# A Greasy Patch with a Charge Beside It: Study Questions on a Nanobody Interface

How does a small protein hold a surface that is mostly oily but has charged groups set among the oil? Greasy side chains must be buried against greasy partners, yet a charged group that is covered without a polar partner pays a price. A binder here has to satisfy both demands at once, with loops that leave little spare room.

The target is a LytR/AlgR family response regulator transcription factor from *Sphingobacterium faecium*, possibly one domain of it. The binder is a nanobody, a single antibody domain that makes contact mainly through three loops, CDR1, CDR2 and CDR3. All structures and all changes in binding here are computed; none has been measured.

Target sequence: MPKYSIVVIDDNQADADSLVKHLKEIDDVGHIEVFYDGVAGAKYLLKNKADILFLDIEMPHISGLELYSLLPEKQKPALVLVSIHTEFALDGFKLAAVDYLLKPAKYADVTNSFLRCLKVMNVSVNIYKAYEPEYYLFEVKDGYSKIVHFKNIIYITSAENYVDIVTREETITARMTMNNVEAIMPKSYFVRIHRGFIVNFRFAIKVIGSTLILSEGPQTKLPISKGRKINISGFDKLE

Starting nanobody: QVQLQESGGGLVQAGGSLRLSCAASGNTFRTNAMGWYRQAPGKEREFVAAIASVGLTFYADSVKGRFTISRDNAKNTVYLQMNSLKPEDTAVYYCASLLYGYWGQGTQVTVSS

Backbone model:
């Protein structure tokens, strides 16, 4: 996957450095330029292209809003505004900002903003895999977001107003409904077998009665809803 | 609400000079980047120059070295000094308040011969 260039502009060094630390944990992040001075950051962006800009709003001498407005359209990176206040959200909309982060920005928030920027830049994971995405960013119950690769998901089960995403390594509880999560799963190997279960058929071994047997996971015997027909053998194809 | 009024356009011979002015009303001038754009007949509107509230400037390559953007924050006015004018500079010139996208009605600049 290509590496993306990022500029971070924030006159508060601790906030800028924290954001940079989070960005460095993201595999697709390439070069990061950091400026603790808005005018210096503006001069850089007038002469250099960047893919993504994380931009503090309130800075001495030039606000982040003014800074971004100065850039000609073809030099404007995808914009993520960063602030301790909520009242600038309308201004972000007028500048067509991709996202708006409240300080202190947590790893999950930064990761989510980065992926939203990729989406806006018309970067399609499907360009290299003409058929299906490889991962999704789930919002975890505890206010964090996690990148989860679909190949590691064994099954998904309902947990009231949440879903439990059972992976090979851990179970992640996400703020989604079963219907919503079903809509994002790759249809080629994820199948909803029960109102409470969506299964990755790469882990399916066989069907015995109304029970699907899995190769691994904390629960290897999953119910199939009455009346559902599941075509599976060691190598059955999905519809 | 911001109102922008351009003035100073007109007819000038190639090699000549003009100074455009843009008076801004409202309270946002002093914290807002200002710019000039132009549109020639049959062409899309194109960027000419921009100036931040703190004086940082940026120019299109086609006008760099010939045009100078400046601002007077006390008078809420932005200027475009246009020197060494060419027939290719013929266009309607628009003043813009860049943060929120307010535009003036434009002033015609025509460079003859």
């Amino acid at each position: 996957m290509p590496k993306y260039s990022i500029v971070v502009i924030d006159d508060n060094q601790a906030d800028a450095d924290s954001l940079v630390k989070h960005l460095k944990e993201i595999d697709d992040v390439g070069h990061i330029e950091v400026f603790y001075d808005g005018v210096a950051g503006a001069k850089y962006l007038l002469k250099n292209k960047a893919d993504i800009l994380f931009l503090d709003i309130e800075m001495p001498h030039i606000s982040g809003l003014e800074l971004y407005s100065l850039l000609p359209e073809k030099q404007k990176p995808a914009l993520v505004l960063v602030s301790i206040h909520t009242e600038f959200a309308l201004d972000g909309f007028k500048l067509a900002a991709v996202d708006y982060l409240l300080k202190p920005a947590k790893y999950a928030d930064v990761t989510n903003s980065f992926l939203r920027c990729l989406k806006v830049m018309n970067v399609s994971v499907n360009i290299y895999k003409a058929y299906e995405p490889e991962y999704y960013l789930f919002e975890v119950k505890d206010g964090y977001s996690k990148i989860v690769h679909f190949k590691n998901i064994i099954y998904i089960t309902s947990a009231e107003n949440y879903v439990d995403i059972v992976t090979r390594e851990e179970t992640i509880t996400a703020r989604m409904t079963m219907n919503n999560v079903e809509a994002i799963m790759p249809k080629s190997y994820f199948v909803r077998i029960h109102r409470g279960f969506i299964v990755n058929f790469r882990f399916a071994i066989k069907v015995i009665g109304s029970t699907l047997i899995l190769s691994e996971g904390p629960q290897t015997k999953l119910p199939i809803s009455k009346g559902r027909k599941i075509n599976i053998s060691g190598f059955d194809k999905l519809e | 609400q911001v109102q922008l009024q351009e003035s100073g356009g007109g007819l000038v011979q190639a090699g000549g000079s003009l100074r455009l002015s843009c008076a801004a009303s409202g309270n946002t001038f002093r914290t807002n980047a200002m710019g000039w754009y132009r549109q020639a007949p049959g062409k899309e509107r194109e960027f000419v120059a921009a100036i931040a509230s703190v004086g940082l400037t940026f120019y299109a390559d086609s006008v760099k070295g010939r045009f100078t953007i400046s601002r007077d924050n006390a008078k809420n006015t932005v200027y475009l000094q246009m020197n060494s004018l060419k027939p290719e500079d013929t266009a309607v010139y628009y003043c813009a308040s860049l943060l929120y996208g307010y535009w003036g009605q434009g002033t015609q600049v025509t460079v003859s011969s």

Residues are numbered sequentially along each chain, so binder numbers may differ from standard antibody schemes.

In the starting model, the target offers helix residues Val39, Ala42, Lys43 and Leu46 on one side, and Leu65, Glu66, Ser69 and Leu70 on the other. Loop residues His61, Ile62, Leu71, Pro72 and Phe93 lie around them. The starting nanobody is the first current lead.

## Glu66, Leu70 and the loops above them

**Question.** The first variant carries N32G in CDR1, A52I in CDR2 and Y100L in CDR3. In the lead, the binder's Ala52 rests on the target's Leu70, Asn32 makes only marginal contact with Glu66, and Tyr100 has no lasting contact. Does this trio of substitutions help or hurt?

Prediction: Hurts, by a wide margin. The model no longer settles on a reliable placement, so there are no new contacts to read. Isoleucine is bulkier than alanine and may crowd Leu70, but the three substitutions cannot be told apart. The lead is unchanged.

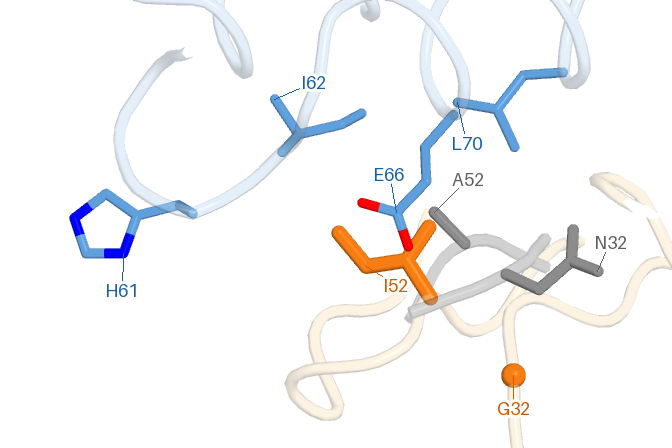
Close-up of A52I and N32G, old side chains gray, new ones orange, with the target's His61, Ile62, Glu66 and Leu70 in blue. Here and below, any dashes link polar atoms that lie close in one sampled model; the description keeps to bonds found in a majority of the models.

**Question.** Ser53 in CDR2 bonds to the target's Glu66 twice, through its backbone and through its side chain. Label the S53R variant as gain, loss, or neutral with respect to binding.

Prediction: Loss, and a large one. The binding pose becomes unreliable. Arginine's positive charge might seem a natural match for glutamate, so charge alone is a poor guide here; the likelier problem is its size, in a place where a small serine fits. The starting nanobody remains the lead.

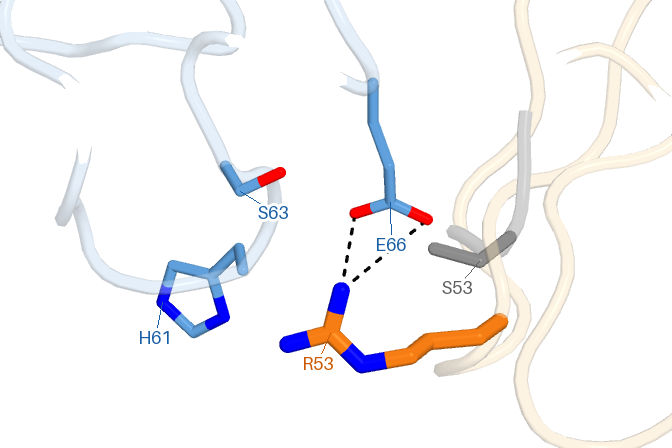
Close-up of S53R with the target's His61, Ser63 and Glu66.

**Question.** Now A52S and L56K in CDR2 are combined with L98I in CDR3. Ala52 touches Leu70; Leu56 is buried against Ala42, Lys43, Leu46 and Leu70; Leu98 sits on Ser69. Which direction does the affinity for the target move?

Prediction: Downward, steeply. No dependable arrangement emerges. One plausible contributor is L56K, which swaps an oily side chain for a positive charge close to the target's own Lys43. The other two substitutions may share the blame. The lead stands.

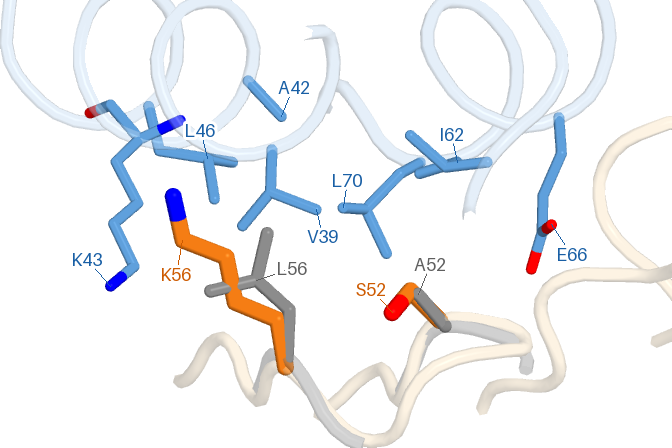
Close-up of L56K and A52S, the variant laid onto the earlier design's pose, with the target's Val39, Ala42, Lys43, Leu46, Ile62, Glu66 and Leu70.

## The CDR3 leucines and the CDR2 shelf

**Question.** Leu98 of CDR3 lies against the target's Ser69. Does L98F, made alone, strengthen or weaken the complex with the target?

Prediction: Weakens it, severely. The placement is lost from the model, leaving no contacts to compare. Phenylalanine is as greasy as leucine but larger and aromatic, so bulk is the probable difficulty. The lead keeps Leu98.

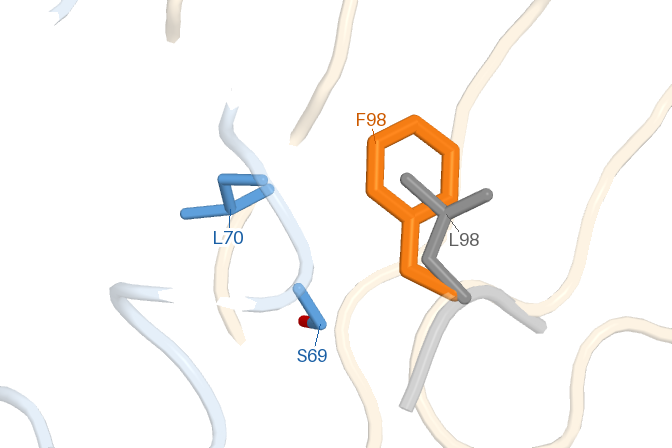
Close-up of L98F with the target's Ser69 and Leu70.

**Question.** Ala52 contacts Leu70 with a very small side chain. How would you characterise the impact of A52L, on its own, on the bound state?

Prediction: The bound state is strongly destabilised. Again the model gives no trustworthy pose. Leucine should suit an oily neighbour, so the likely trouble is its extra size. Because nothing else changes, this loss belongs to position 52 alone. The lead is not replaced.

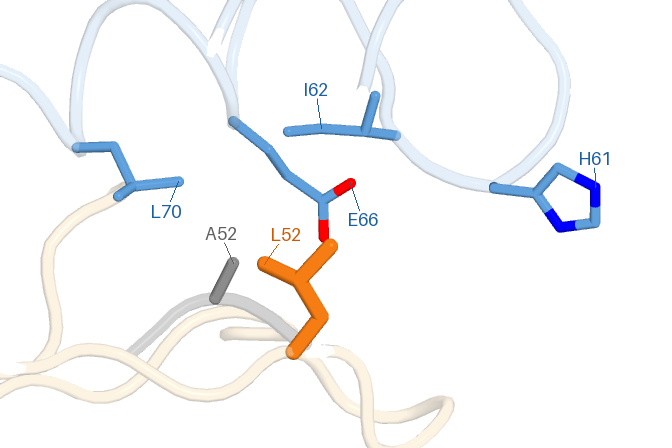
Close-up of A52L with the target's His61, Ile62, Glu66 and Leu70.

**Question.** Three greasy contacts change together: L56Q and F58M in CDR2, and L99H in CDR3. Leu56 covers Ala42, Lys43, Leu46 and Leu70; Phe58 lies on Leu46 and Pro72; Leu99 meets Leu65 and Ser69. Tell me what this variant does to affinity for the target.

Prediction: Lowers it, by a large amount. The complex has no reliable modelled geometry. Glutamine and histidine are more polar than the leucines they replace, which probably suits this oily surface poorly, though the share of each substitution is unknown. The lead carries on as before.

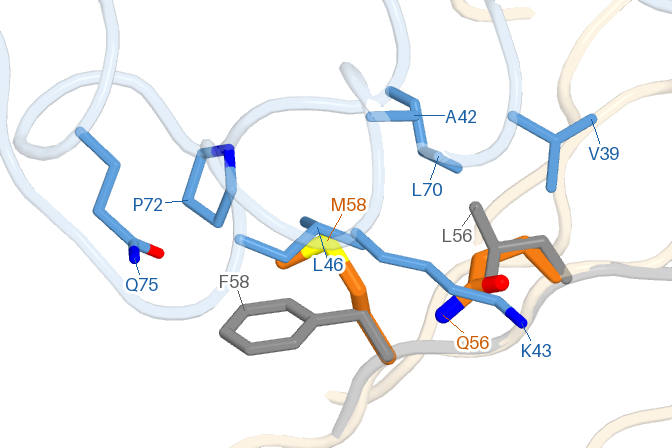
Close-up of L56Q and F58M, the variant laid onto the earlier design's pose, with the target's Val39, Ala42, Lys43, Leu46, Leu70, Pro72 and Gln75.

## Back to Glu66, then the edge at Pro72

**Question.** Ala33 in CDR1 makes a backbone hydrogen bond to the target's Glu66 and touches Leu70. Does A33E help or hurt?

Prediction: Hurts, badly. The model cannot place the variant with confidence. A second negative charge now sits near Glu66, and like charges repel, which is a reasonable inference for the fall. The lead retains Ala33.

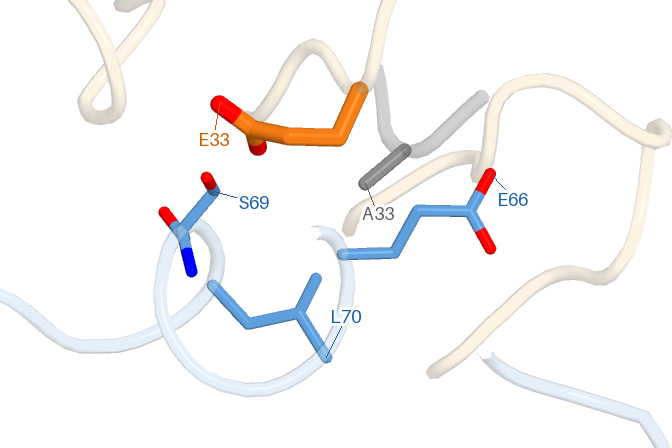
Close-up of A33E with the target's Glu66, Ser69 and Leu70.

**Question.** Phe58, at the CDR2 edge, lies on the target's Leu46 and Pro72. Label the F58P variant as gain, loss, or neutral with respect to binding.

Prediction: Gain, a clear one. Pro58 touches Leu46 and Leu70, giving up Pro72. Elsewhere Val54 picks up Ile62, while Leu56 loses Leu46. That is close to an even trade, so the contacts do not really explain the gain; they do suggest that a large aromatic ring is not required here. This variant becomes the current lead.

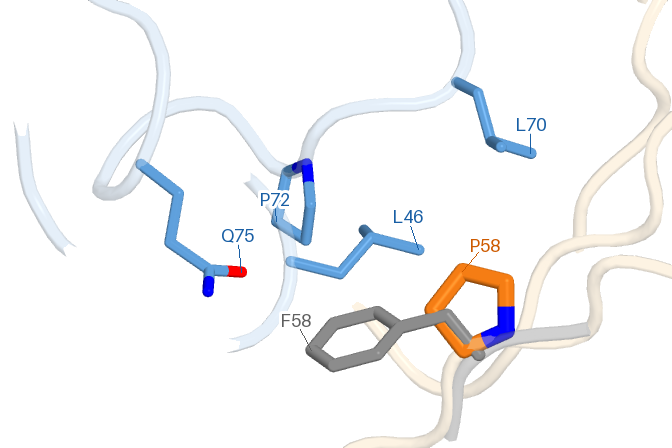
Close-up of F58P with the target's Leu46, Leu70, Pro72 and Gln75.

**Question.** On the new lead, V54A in CDR2 joins L98K and Y100L in CDR3. Val54 touches His61 and Ile62, Leu98 touches Ser69, and Tyr100 now hydrogen-bonds to the target's Asp91 and lies along Lys94. Which direction does the affinity for the target move?

Prediction: Downward, and far. No convincing pose is left. Alanine offers less greasy surface than valine, and leucine cannot make tyrosine's hydrogen bond to Asp91; either could matter, as could the charge brought by L98K. The Pro58 design stays in front.

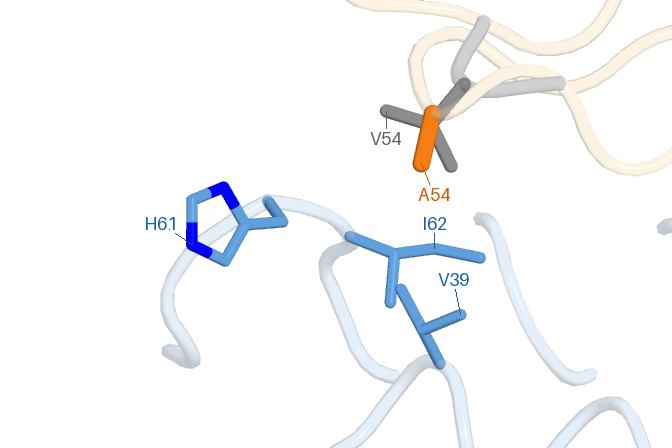
Close-up of V54A with the target's Val39, His61 and Ile62.

**Question.** In this lead, Ala33 touches Leu70. Does the modest enlargement A33V strengthen or weaken the complex with the target?

Prediction: Weakens it, plainly, though less drastically than A33E did against the earlier lead. Val33 itself reaches both Glu66 and Leu70. Meanwhile Ser53 loses its backbone bond to Glu66, Leu98 leaves Ser69, and Leu99 exchanges Leu95 for Phe93. The added bulk seems to cost more around it than it earns. The lead is kept.

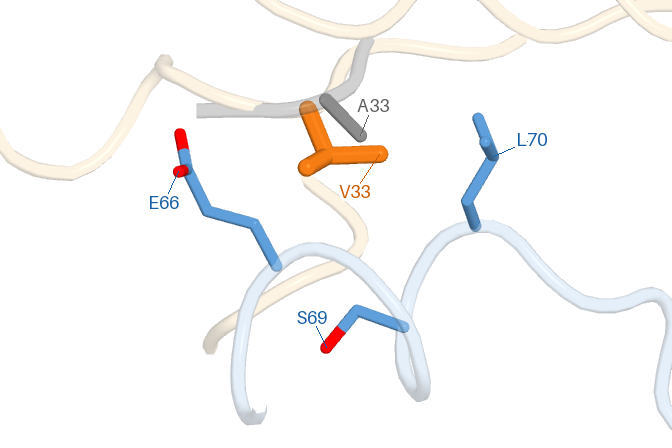
Close-up of A33V with the target's Glu66, Ser69 and Leu70.

## The CDR2 edge, Glu66 and the tip of CDR3

**Question.** One variant combines L56I and P58R in CDR2 with Y100G in CDR3. Leu56 covers Val39, Lys43 and Leu70; Pro58 touches Leu46 and Leu70; Tyr100 bonds to Asp91 and lies on Lys94. How would you characterise the impact on the bound state?

Prediction: The bound state is stabilised, clearly. Ile56 keeps all three of its partners. The side chain of Arg58 hydrogen-bonds to the backbone of Leu70 and also rests on Pro72, while Gly100 touches nothing lastingly. The whole pose shifts: Leu99 gains Phe93, but Ala33 loses Leu70, Val54 loses Ile62, and the binder's Phe47 loses Pro72. The new polar bond may help, but no single substitution can claim the gain. This becomes the current lead.

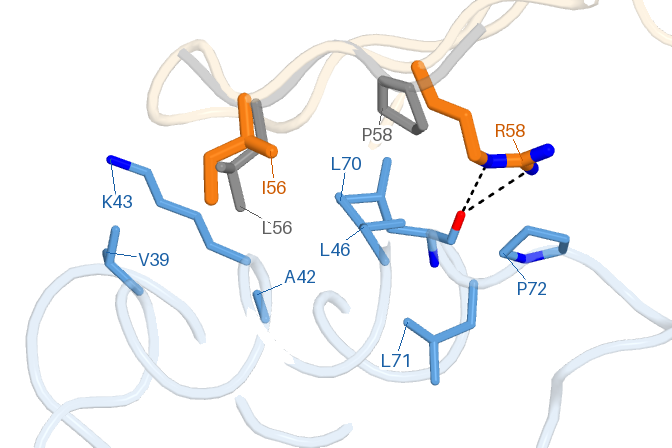
Close-up of L56I and P58R with the target's Val39, Ala42, Lys43, Leu46, Leu70, Leu71 and Pro72.

**Question.** S53R returns, now on the new lead, where Ser53 still bonds to Glu66 through both backbone and side chain. Tell me what it does to affinity for the target.

Prediction: Lowers it, heavily. This time the contacts can be read. The backbone bond to Glu66 survives, but the arginine side chain bonds to the backbone of His61 instead of to Glu66. Ala52 loses Leu70 and Ile56 loses Lys43. A long side chain probably disturbs its neighbours here. The lead does not change.

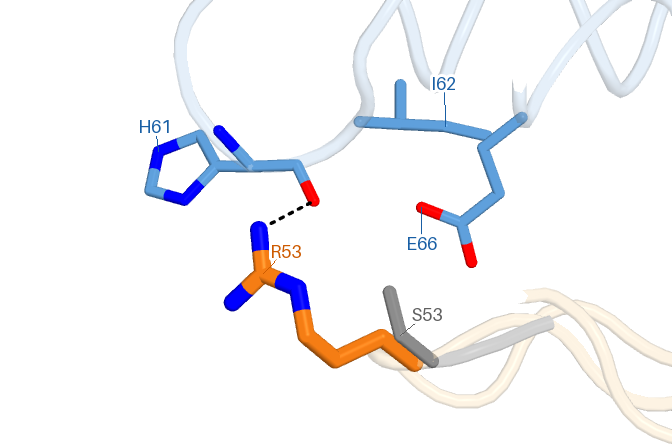
Close-up of S53R with the target's His61, Ile62 and Glu66.

**Question.** T28S in CDR1, R58N in CDR2 and G100Y in CDR3 arrive together. Thr28 and Gly100 have no lasting contacts; Arg58 bonds to the backbone of Leu70 and rests on Pro72. Does this variant help or hurt?

Prediction: Hurts, to a clear but not extreme degree. Tyr100 recovers its bond to Asp91 and its contact with Lys94, and also lies on Asp91. Ala33 regains Leu70, and Leu99 trades Phe93 for Ser69 and Leu95. Asn58, however, touches only Leu46. The shorter side chain's loss of the Leu70 bond may outweigh the gains, though the three changes are not separated. The lead holds.

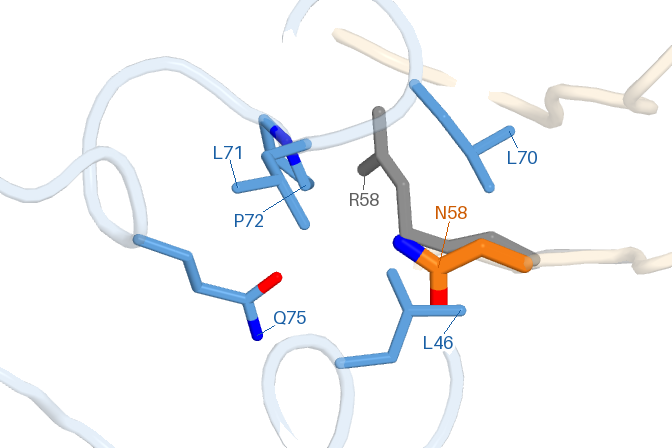
Close-up of R58N with the target's Leu46, Leu70, Leu71, Pro72 and Gln75.

**Question.** I56L and R58D in CDR2 are joined by L99F in CDR3. Ile56 covers Val39, Lys43 and Leu70; Arg58 holds the Leu70 backbone and Pro72; Leu99 lies on Leu65 and Phe93. Label this variant as gain, loss, or neutral with respect to binding.

Prediction: Loss, a large one. The modelled placement is no longer dependable. R58D reverses the charge and shortens the side chain, so the bond to Leu70 is probably lost, but L99F could equally be at fault. The lead is unchanged.

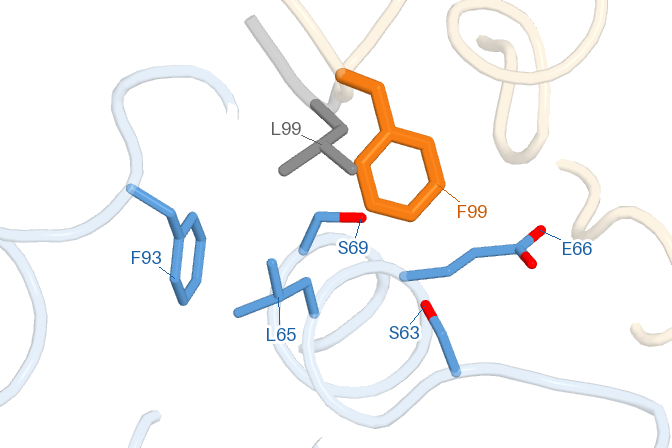
Close-up of L99F, the variant laid onto the earlier design's pose, with the target's Ser63, Leu65, Glu66, Ser69 and Phe93.

## The whole interface

The overall best is the variant with Ile56, Arg58 and Gly100, predicted to bind far better than the starting nanobody. Its modelled interface earns only moderate confidence.

Final nanobody: QVQLQESGGGLVQAGGSLRLSCAASGNTFRTNAMGWYRQAPGKEREFVAAIASVGITRYADSVKGRFTISRDNAKNTVYLQMNSLKPEDTAVYYCASLLGGYWGQGTQVTVSS

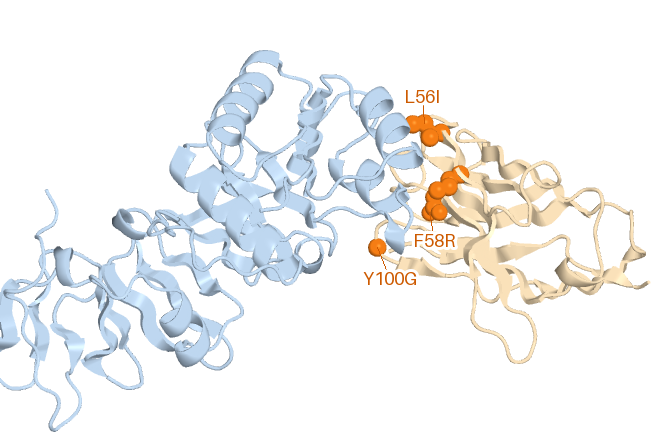
The whole final complex, target pale blue and binder pale orange, with side chains that differ from the start as orange spheres.

## What this target wants from a binder

The predictions favor small residues facing Glu66 and Leu70. Alanine at 33 outranks both glutamate and valine, and alanine at 52 outranks leucine; isoleucine and serine at 52 also lose, but only in mixed variants. Serine at 53 suits Glu66, and arginine there fails on two different leads.

Position 56 favors an oily, branched side chain against Val39, Lys43 and Leu70. Leucine and isoleucine both appear in leads, while lysine and glutamine appear only in losing combinations.

Position 58 is the most adaptable. Proline improves on phenylalanine, and arginine, which can bond to the Leu70 backbone, belongs to the best design. Methionine, asparagine and aspartate fall in mixed variants, so their own effects remain open.

In CDR3, keep leucine at 98, where phenylalanine alone is costly. Leucine at 99 and valine at 54 are also the safer choices, on weaker evidence, since their replacements were never tested alone. Position 100 can be glycine in the best design, so a contact there appears dispensable.

Above all, avoid bulk beside Glu66 and Leu70, and be wary of placing charge or strong polarity where the surface is oily, unless, as with Arg58, the side chain has a polar partner within reach.